Student: Which surface of the target, UspA from Methanomicrobiales, does this minibinder cover?

Target: MSGTMLVAVDGSPEGYNALIWVLEHIKEEGRACALYVISPAKYAAIDGAAGYEGISTLHEIREKLVHDEKEQVINRIKELAHDRNVDIEIIVRTGDPRSEILQTAEEVGADLIAVGSTGKGLGARILLGSVSTYILTHAKVTTVVVR

Starting binder: MISEEDKEFIDEVIGAIVESLRKNGEPKEFLLILPDKEGLPEFVDEVMKKYNEEYDLEENPEAGLYIVKQKNQ

Structure prediction before any mutation:
Amino acid sequence: MSGTMLVAVDGSPEGYNALIWVLEHIKEEGRACALYVISPAKYAAIDGAAGYEGISTLHEIREKLVHDEKEQVINRIKELAHDRNVDIEIIVRTGDPRSEILQTAEEVGADLIAVGSTGKGLGARILLGSVSTYILTHAKVTTVVVR
Amino acid sequence: MISEEDKEFIDEVIGAIVESLRKNGEPKEFLLILPDKEGLPEFVDEVMKKYNEEYDLEENPEAGLYIVKQKNQ
Repeated sequence: MSGTMLVAVDGSPEGYNALIWVLEHIKEEGRACALYVISPAKYAAIDGAAGYEGISTLHEIREKLVHDEKEQVINRIKELAHDRNVDIEIIVRTGDPRSEILQTAEEVGADLIAVGSTGKGLGARILLGSVSTYILTHAKVTTVVVR
Repeated sequence: MISEEDKEFIDEVIGAIVESLRKNGEPKEFLLILPDKEGLPEFVDEVMKKYNEEYDLEENPEAGLYIVKQKNQ
């Protein structure tokens, strides 16, 4: 594929499967962008556990957890791209993954969005995660959900 | 109305999906979500005819959603 590909990577196996699919099918003239979104809601429960004197320590713990998870995801993206000889741009955003994915797609001029899904089997109904469902109803760009 | 560039790109995307499914592993299925463009569902249907002997295609063109997976053979 020869366009700008944006893949959302969230640290899940399905997100890495979507990244691998993009890396294996992008052409030399193509542009690959990986987006990792730091979601404040993911870490909100840590803040609620604090006692009065524990608040400053919990900020430090939260900051370390955010940093460590970000570094793990970024390093894995770099490994997967290096193994396949693909130059990849890594974009990190903070916010709601649903809106950040679509906004970043517009900003980079994405021709395709790739995401993973943990949805159940395809039986009589299609089950999508909240990100994929939001993209289905709001995206103006071809989107591939890798399962 | 879709452009010839749009057609070429969609053909490349579908080809990449089919190539991945042929490799006998993960991923096992793909959802293709299309933007709302006149003529695009008809073009995707035409492209998928090349592969319908090997792949199941469940369609909801009104939602712009396609499910692509290998047939049980």

Tutor: The binder's first helix lies against target residues including M1, W21, H25 and L112, and its first strand pairs with the target strand running from T143 to R147. All structures and binding effects here are computed estimates that experiments would have to confirm.

Student: For the first trial, how does the binder change V13->E rate?

Tutor: Very harmful, most likely, with no reliable pose predicted. V13, in the first helix, packs against target M1 and L112. Glutamate probably puts a charge where a nonpolar group fits.

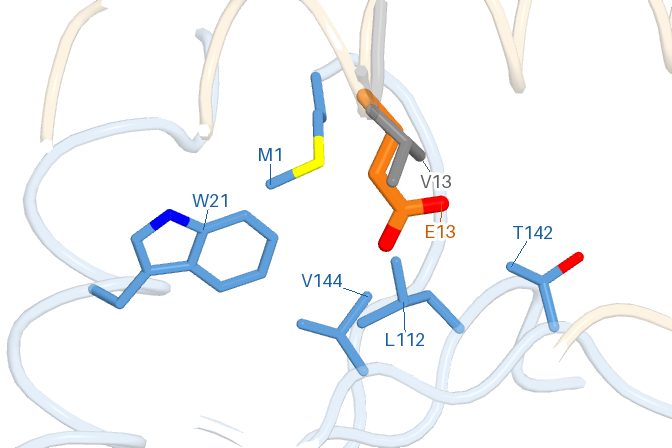
V13->E on the earlier pose near target M1 and L112, with the old side chain gray, the new one orange and target residues blue. Only one of the repeated predictions is pictured each time, with dashes for its possible hydrogen bonds; a bond that most other predictions lack is treated as absent in the text.

Student: Is I10->E + L31->A predicted to strengthen or weaken binding?

Tutor: To weaken it greatly, leaving no dependable pose. Helix residue I10 rests on target T142, and strand residue L31 on target L128, V145 and R147. Both changes remove hydrophobic bulk, so either could be responsible.

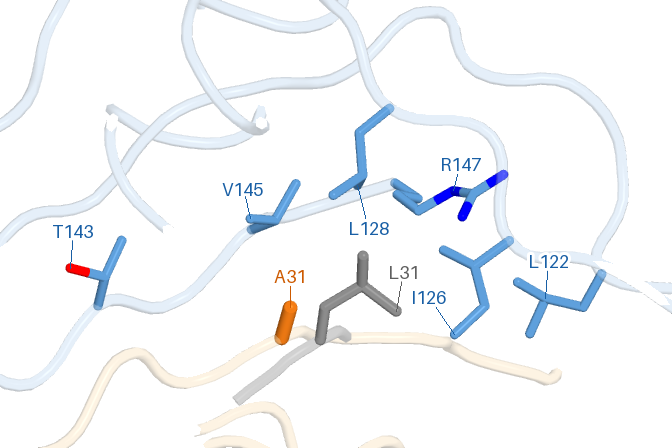
L31->A on the earlier pose, with target L128, V145 and R147.

Student: Does L34->F raise predicted binding?

Tutor: It doesn't; the estimate is about flat, so the starting design stays. L34, in the first strand, has no steady target contact. Phenylalanine reaches target R147, but in a different pose, so this is more than one added contact.

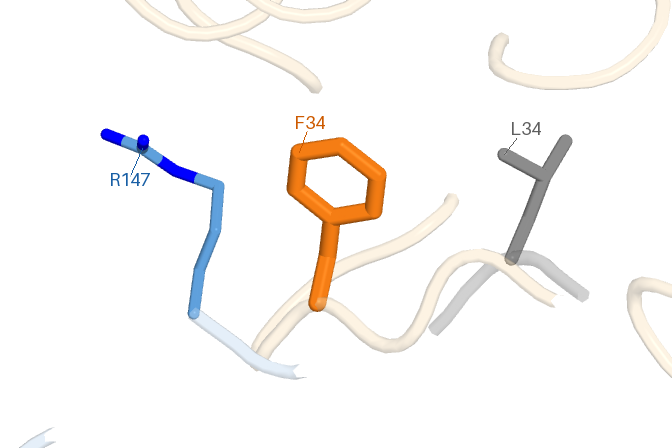
L34->F beside target R147, with the old binder laid onto the new pose.

Student: Does A16->M help or harm?

Tutor: Neither, really, in the prediction, so it isn't kept. Like alanine, methionine at this helix position touches target M1, W21 and H25 and hydrogen-bonds to H25 through its backbone. Nearby contacts shuffle, and binder E12 loses its salt bridge to target K27.

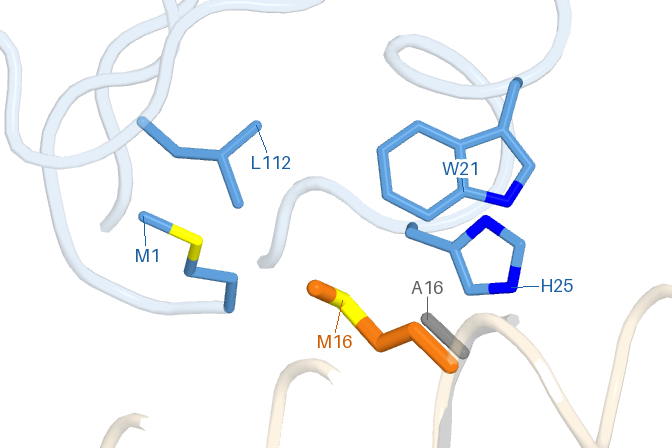
A16->M with target M1, W21 and H25.

Student: Is F9->H + E29->L a gain, a loss or neutral?

Tutor: A large predicted loss, with no trustworthy pose. F9, in the helix, packs against target M5, D111 and L112, and histidine is more polar. E29, in the strand, forms a salt bridge with target R147, which leucine cannot. Either might matter.

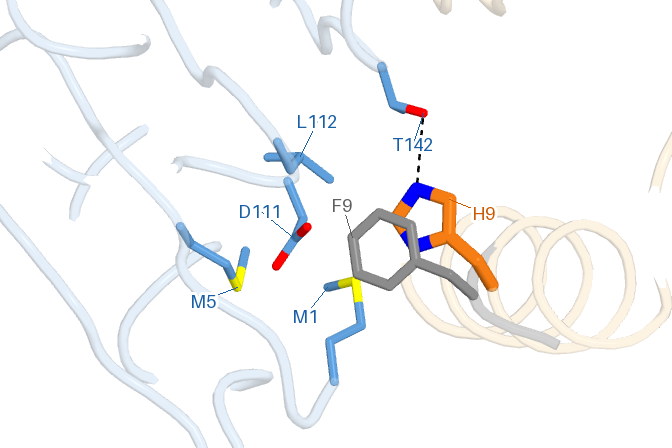
F9->H with target M5, D111 and L112.

Student: With P27->T + L32->Q, is binding increased, decreased or unchanged?

Tutor: Sharply decreased, by the computation, and the pose becomes uncertain. Loop residue P27 sits on target V146, while strand residue L32 only grazes target T142 to V144. Both replacements add polarity, and their effects can't be separated.

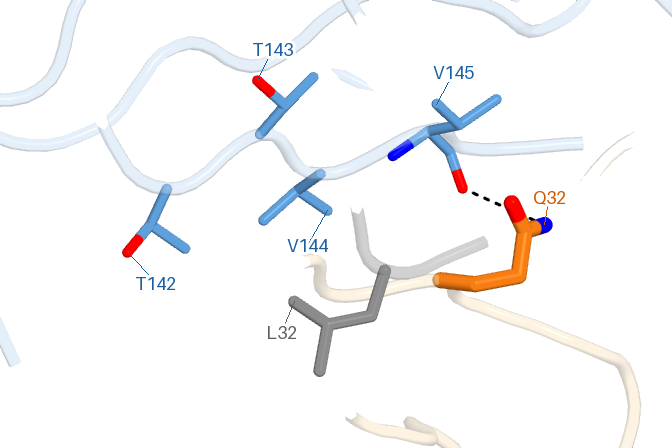
L32->Q with target T142, T143 and V144.

Student: How would you rate E26->W + K28->W?

Tutor: Very harmful, most likely; no convincing complex is modelled. Loop residue E26 has no steady target contact, and K28 begins the strand with a backbone hydrogen bond to target R147. Two bulky rings might disturb this junction.

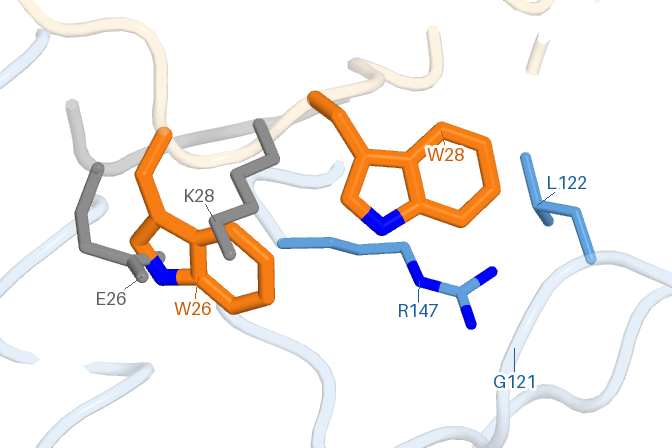
E26->W + K28->W on the earlier pose, with target G121, L122 and R147.

Student: Should E12->D + A16->G strengthen or weaken binding?

Tutor: It is predicted to strengthen it, and this becomes the best design so far. Aspartate keeps the contact with target M1 and the salt bridge to K27, but drops the hydrogen bond to S2. Glycine gives up alanine's packing, and its backbone now bonds to target W21 as well as H25. Binder E19 replaces S20 as a partner of H25. Smaller residues may let the helix settle closer, though neither change earns the credit alone.

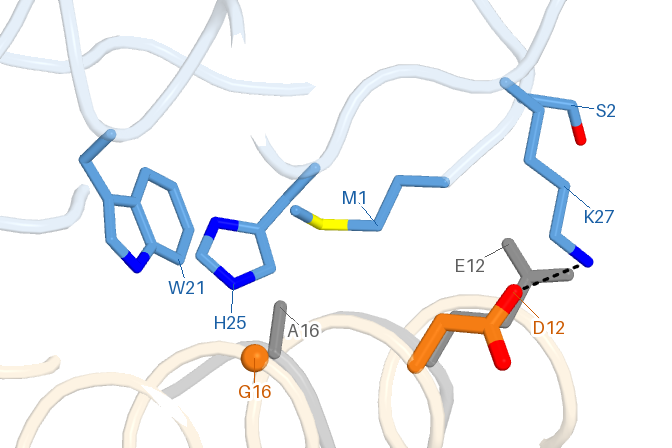
E12->D + A16->G with target M1, S2, W21, H25 and K27.

Student: On that new background, does L31->Y raise binding?

Tutor: It doesn't; it lowers the estimate. Tyrosine keeps leucine's contacts with target V145 and R147 and adds L128, but binder E29 loses its backbone bond to R147. The larger ring may strain the strand pairing.

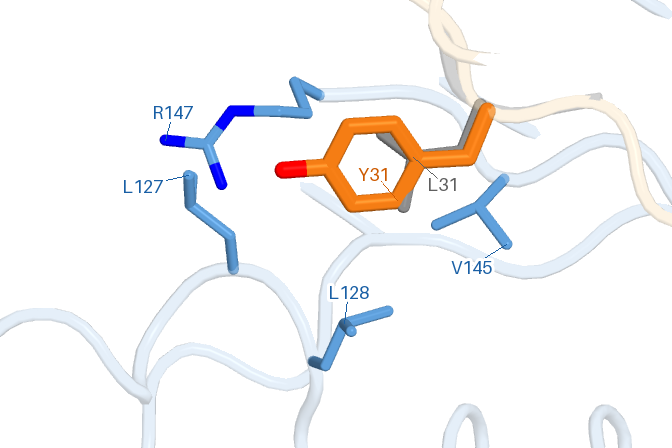
L31->Y with target L128, V145 and R147.

Student: Does K28->Q help or harm?

Tutor: It harms predicted binding badly, leaving no reliable pose. K28 bonds to target R147 through its backbone, which glutamine could also do, so the contacts don't explain this.

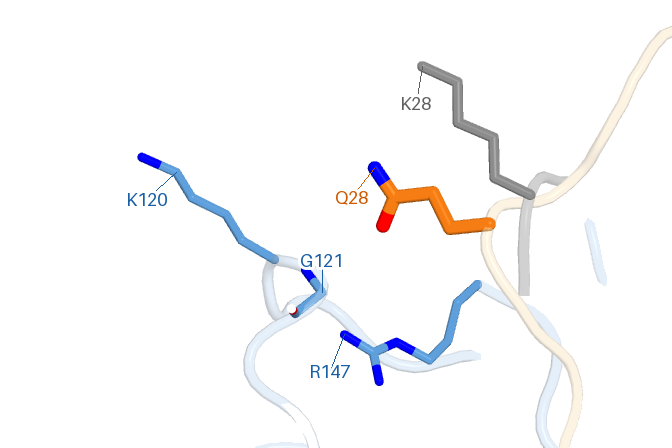
K28->Q on the earlier pose, with target K120, G121 and R147.

Student: Gain, loss or neutral for A63->S?

Tutor: A predicted loss. Alanine in this loop just brushes target L136, while serine packs against it. A hydroxyl may be a poor partner for leucine, despite the fuller contact.

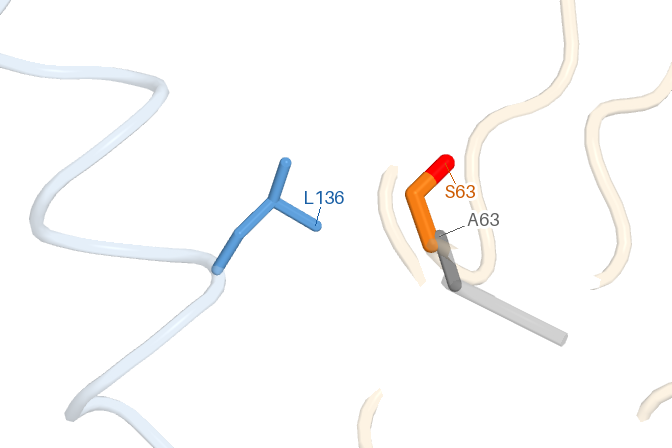
A63->S beside target L136.

Student: How do you classify binding with L65->A?

Tutor: Decreased, as modelled. L65, in the third strand, has no steady target contact, and alanine only skims target L136. Yet binder I17, L31 and P35 lose packing against target V144, R147 and K140, respectively. The leucine perhaps supports the interface from within the binder.

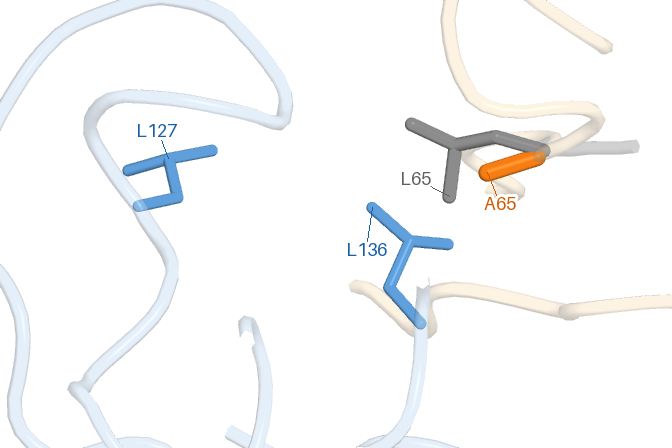
L65->A with target L127 and L136.

Student: What rating does P35->R + L65->A get?

Tutor: Very harmful, most likely, with no dependable pose. P35, in the loop after the first strand, lies against target K140 and T142. L65->A is already unfavorable alone, but the larger predicted drop suggests that arginine adds to it.

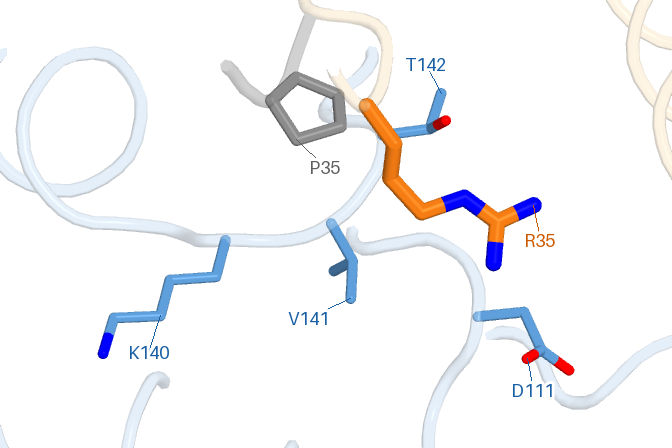
P35->R with target K140 and T142.

Student: Is D12->G + V13->G expected to strengthen or weaken binding?

Tutor: To weaken it severely, and the pose is unresolved. The pair removes the salt bridge to target K27 and the packing on M1 and L112. Adjacent glycines may also loosen the helix.

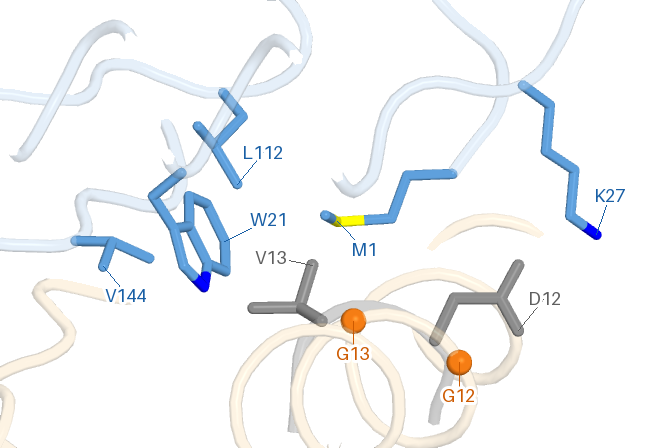
D12->G + V13->G on the earlier pose, with target M1, K27 and L112.

Student: Does F9->Y raise binding?

Tutor: It doesn't; predicted binding falls. The ring stays on target L112 but leaves D111. Binder L34 gains target T142, while I17 loses V144 and P35 loses K140 and T142. Accommodating the hydroxyl may shift the helix.

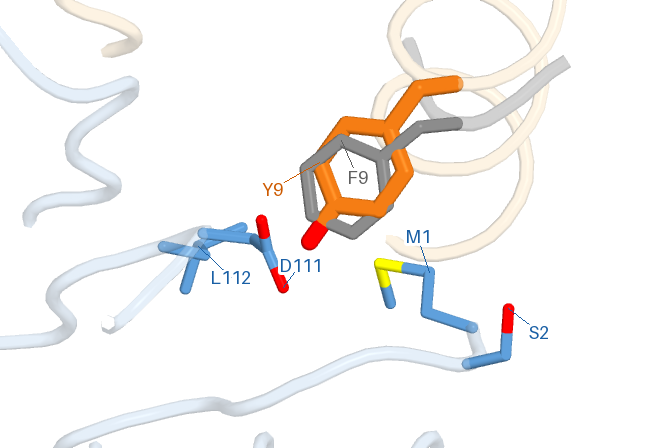
F9->Y with target D111 and L112.

Student: Plainly, does S20->P help or harm?

Tutor: It harms greatly in the prediction, with no credible pose. S20 hydrogen-bonds to target W21. Proline lacks the hydroxyl and tends to break helices, either of which could explain it.

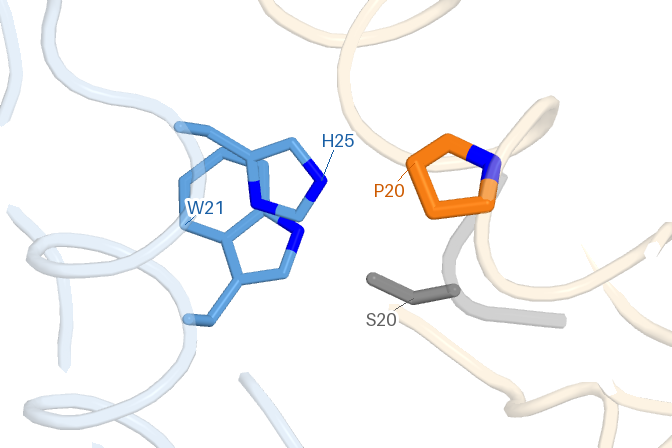
S20->P on the earlier pose, with target W21 and H25.

Student: How would you label I10->V + P27->W?

Tutor: A large computed loss, without a settled pose. I10 now only grazes target T142, and valine is a modest trim. Tryptophan may crowd target V146, where P27 rests, but this trial doesn't isolate it.

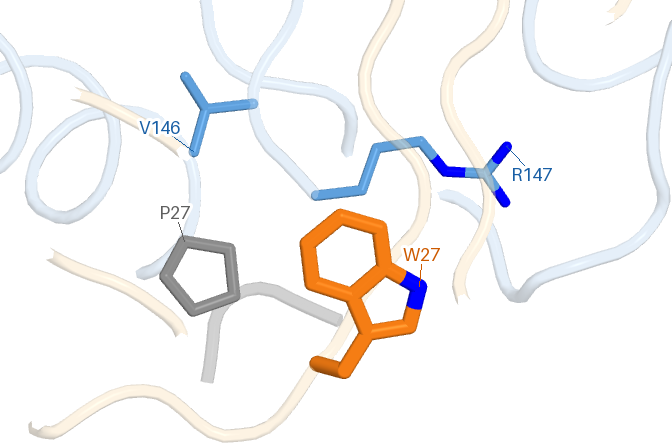
P27->W on the earlier pose, with target V146 and R147.

Student: And with P35->R alone, is binding increased, decreased or unchanged?

Tutor: Greatly decreased, as predicted, with no reliable pose, so this change is enough by itself. Proline fits against target K140 and T142. Arginine may free the loop and bring a positive charge too near that lysine.

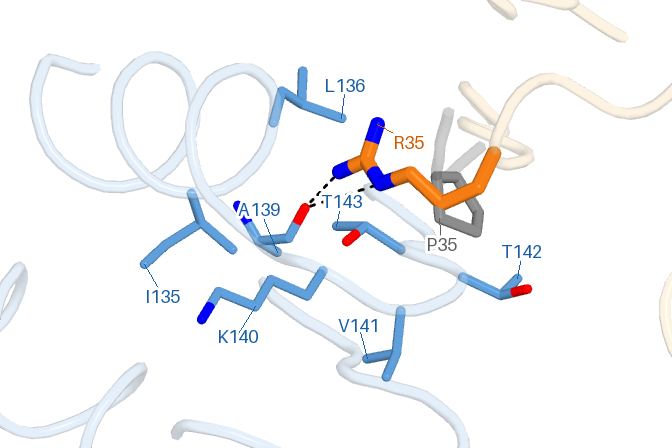
P35->R with target K140, V141 and T142.

Student: How does A63->L rate?

Tutor: Beneficial, most likely, making it the best design so far. Leucine, like alanine, makes only glancing contact with target L136, and elsewhere binder F9 gains packing on target M1. Given the serine result, this loop may prefer a nonpolar side chain, though the contacts don't clearly explain the gain.

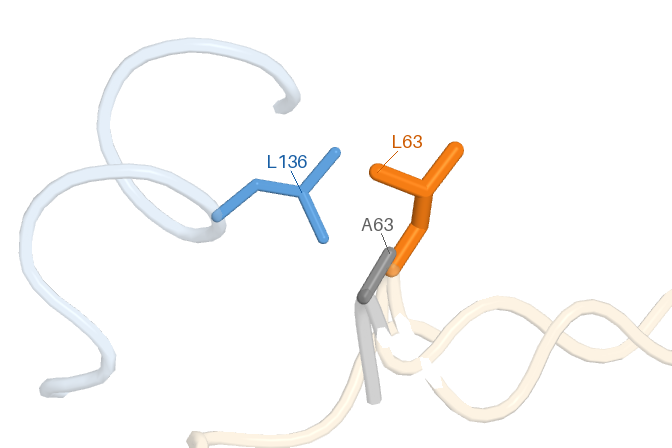
A63->L beside target L136.

Student: Which design is best overall?

Tutor: The one carrying E12->D + A16->G + A63->L. It is predicted to bind far better than the start, with a confidently modelled interface.

Final binder: MISEEDKEFIDDVIGGIVESLRKNGEPKEFLLILPDKEGLPEFVDEVMKKYNEEYDLEENPELGLYIVKQKNQ

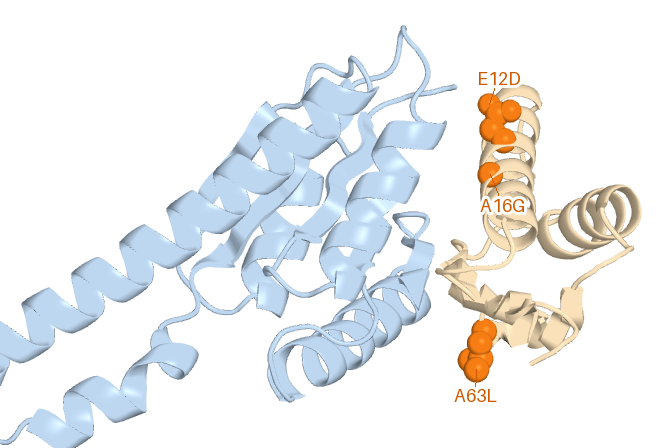
The final complex, with the target pale blue, the binder pale orange and side chains that differ from the start as orange spheres.

Student: What does this target want from a binder?

Tutor: The predictions favor a strand and a helix working together. The strand pairs its backbone with target T143, V145 and R147. It places hydrophobic F30 on target W21, V144 and V146, L31 on V145 and I33 on L136, while acidic E29 meets R147. Prolines 27 and 35 flank it, resting on target V146 and T142.

The helix offers nonpolar F9 and V13 to target L112, and I17 to W21. Binder D12 and K23 form salt bridges with target K27 and E24, while G16, E19 and S20 hydrogen-bond to the W21 and H25 patch. Aspartate at 12 and glycine at 16 are favored as a pair. Away from the main contacts, leucine is favored at binder positions 63 and 65.

The predictions argue against glutamate at 13, tyrosine at 9 or 31, proline at 20, glutamine at 28, arginine at 35, serine at 63 and alanine at 65. An added contact is no guarantee of better predicted binding, particularly when it disturbs the contacts around it.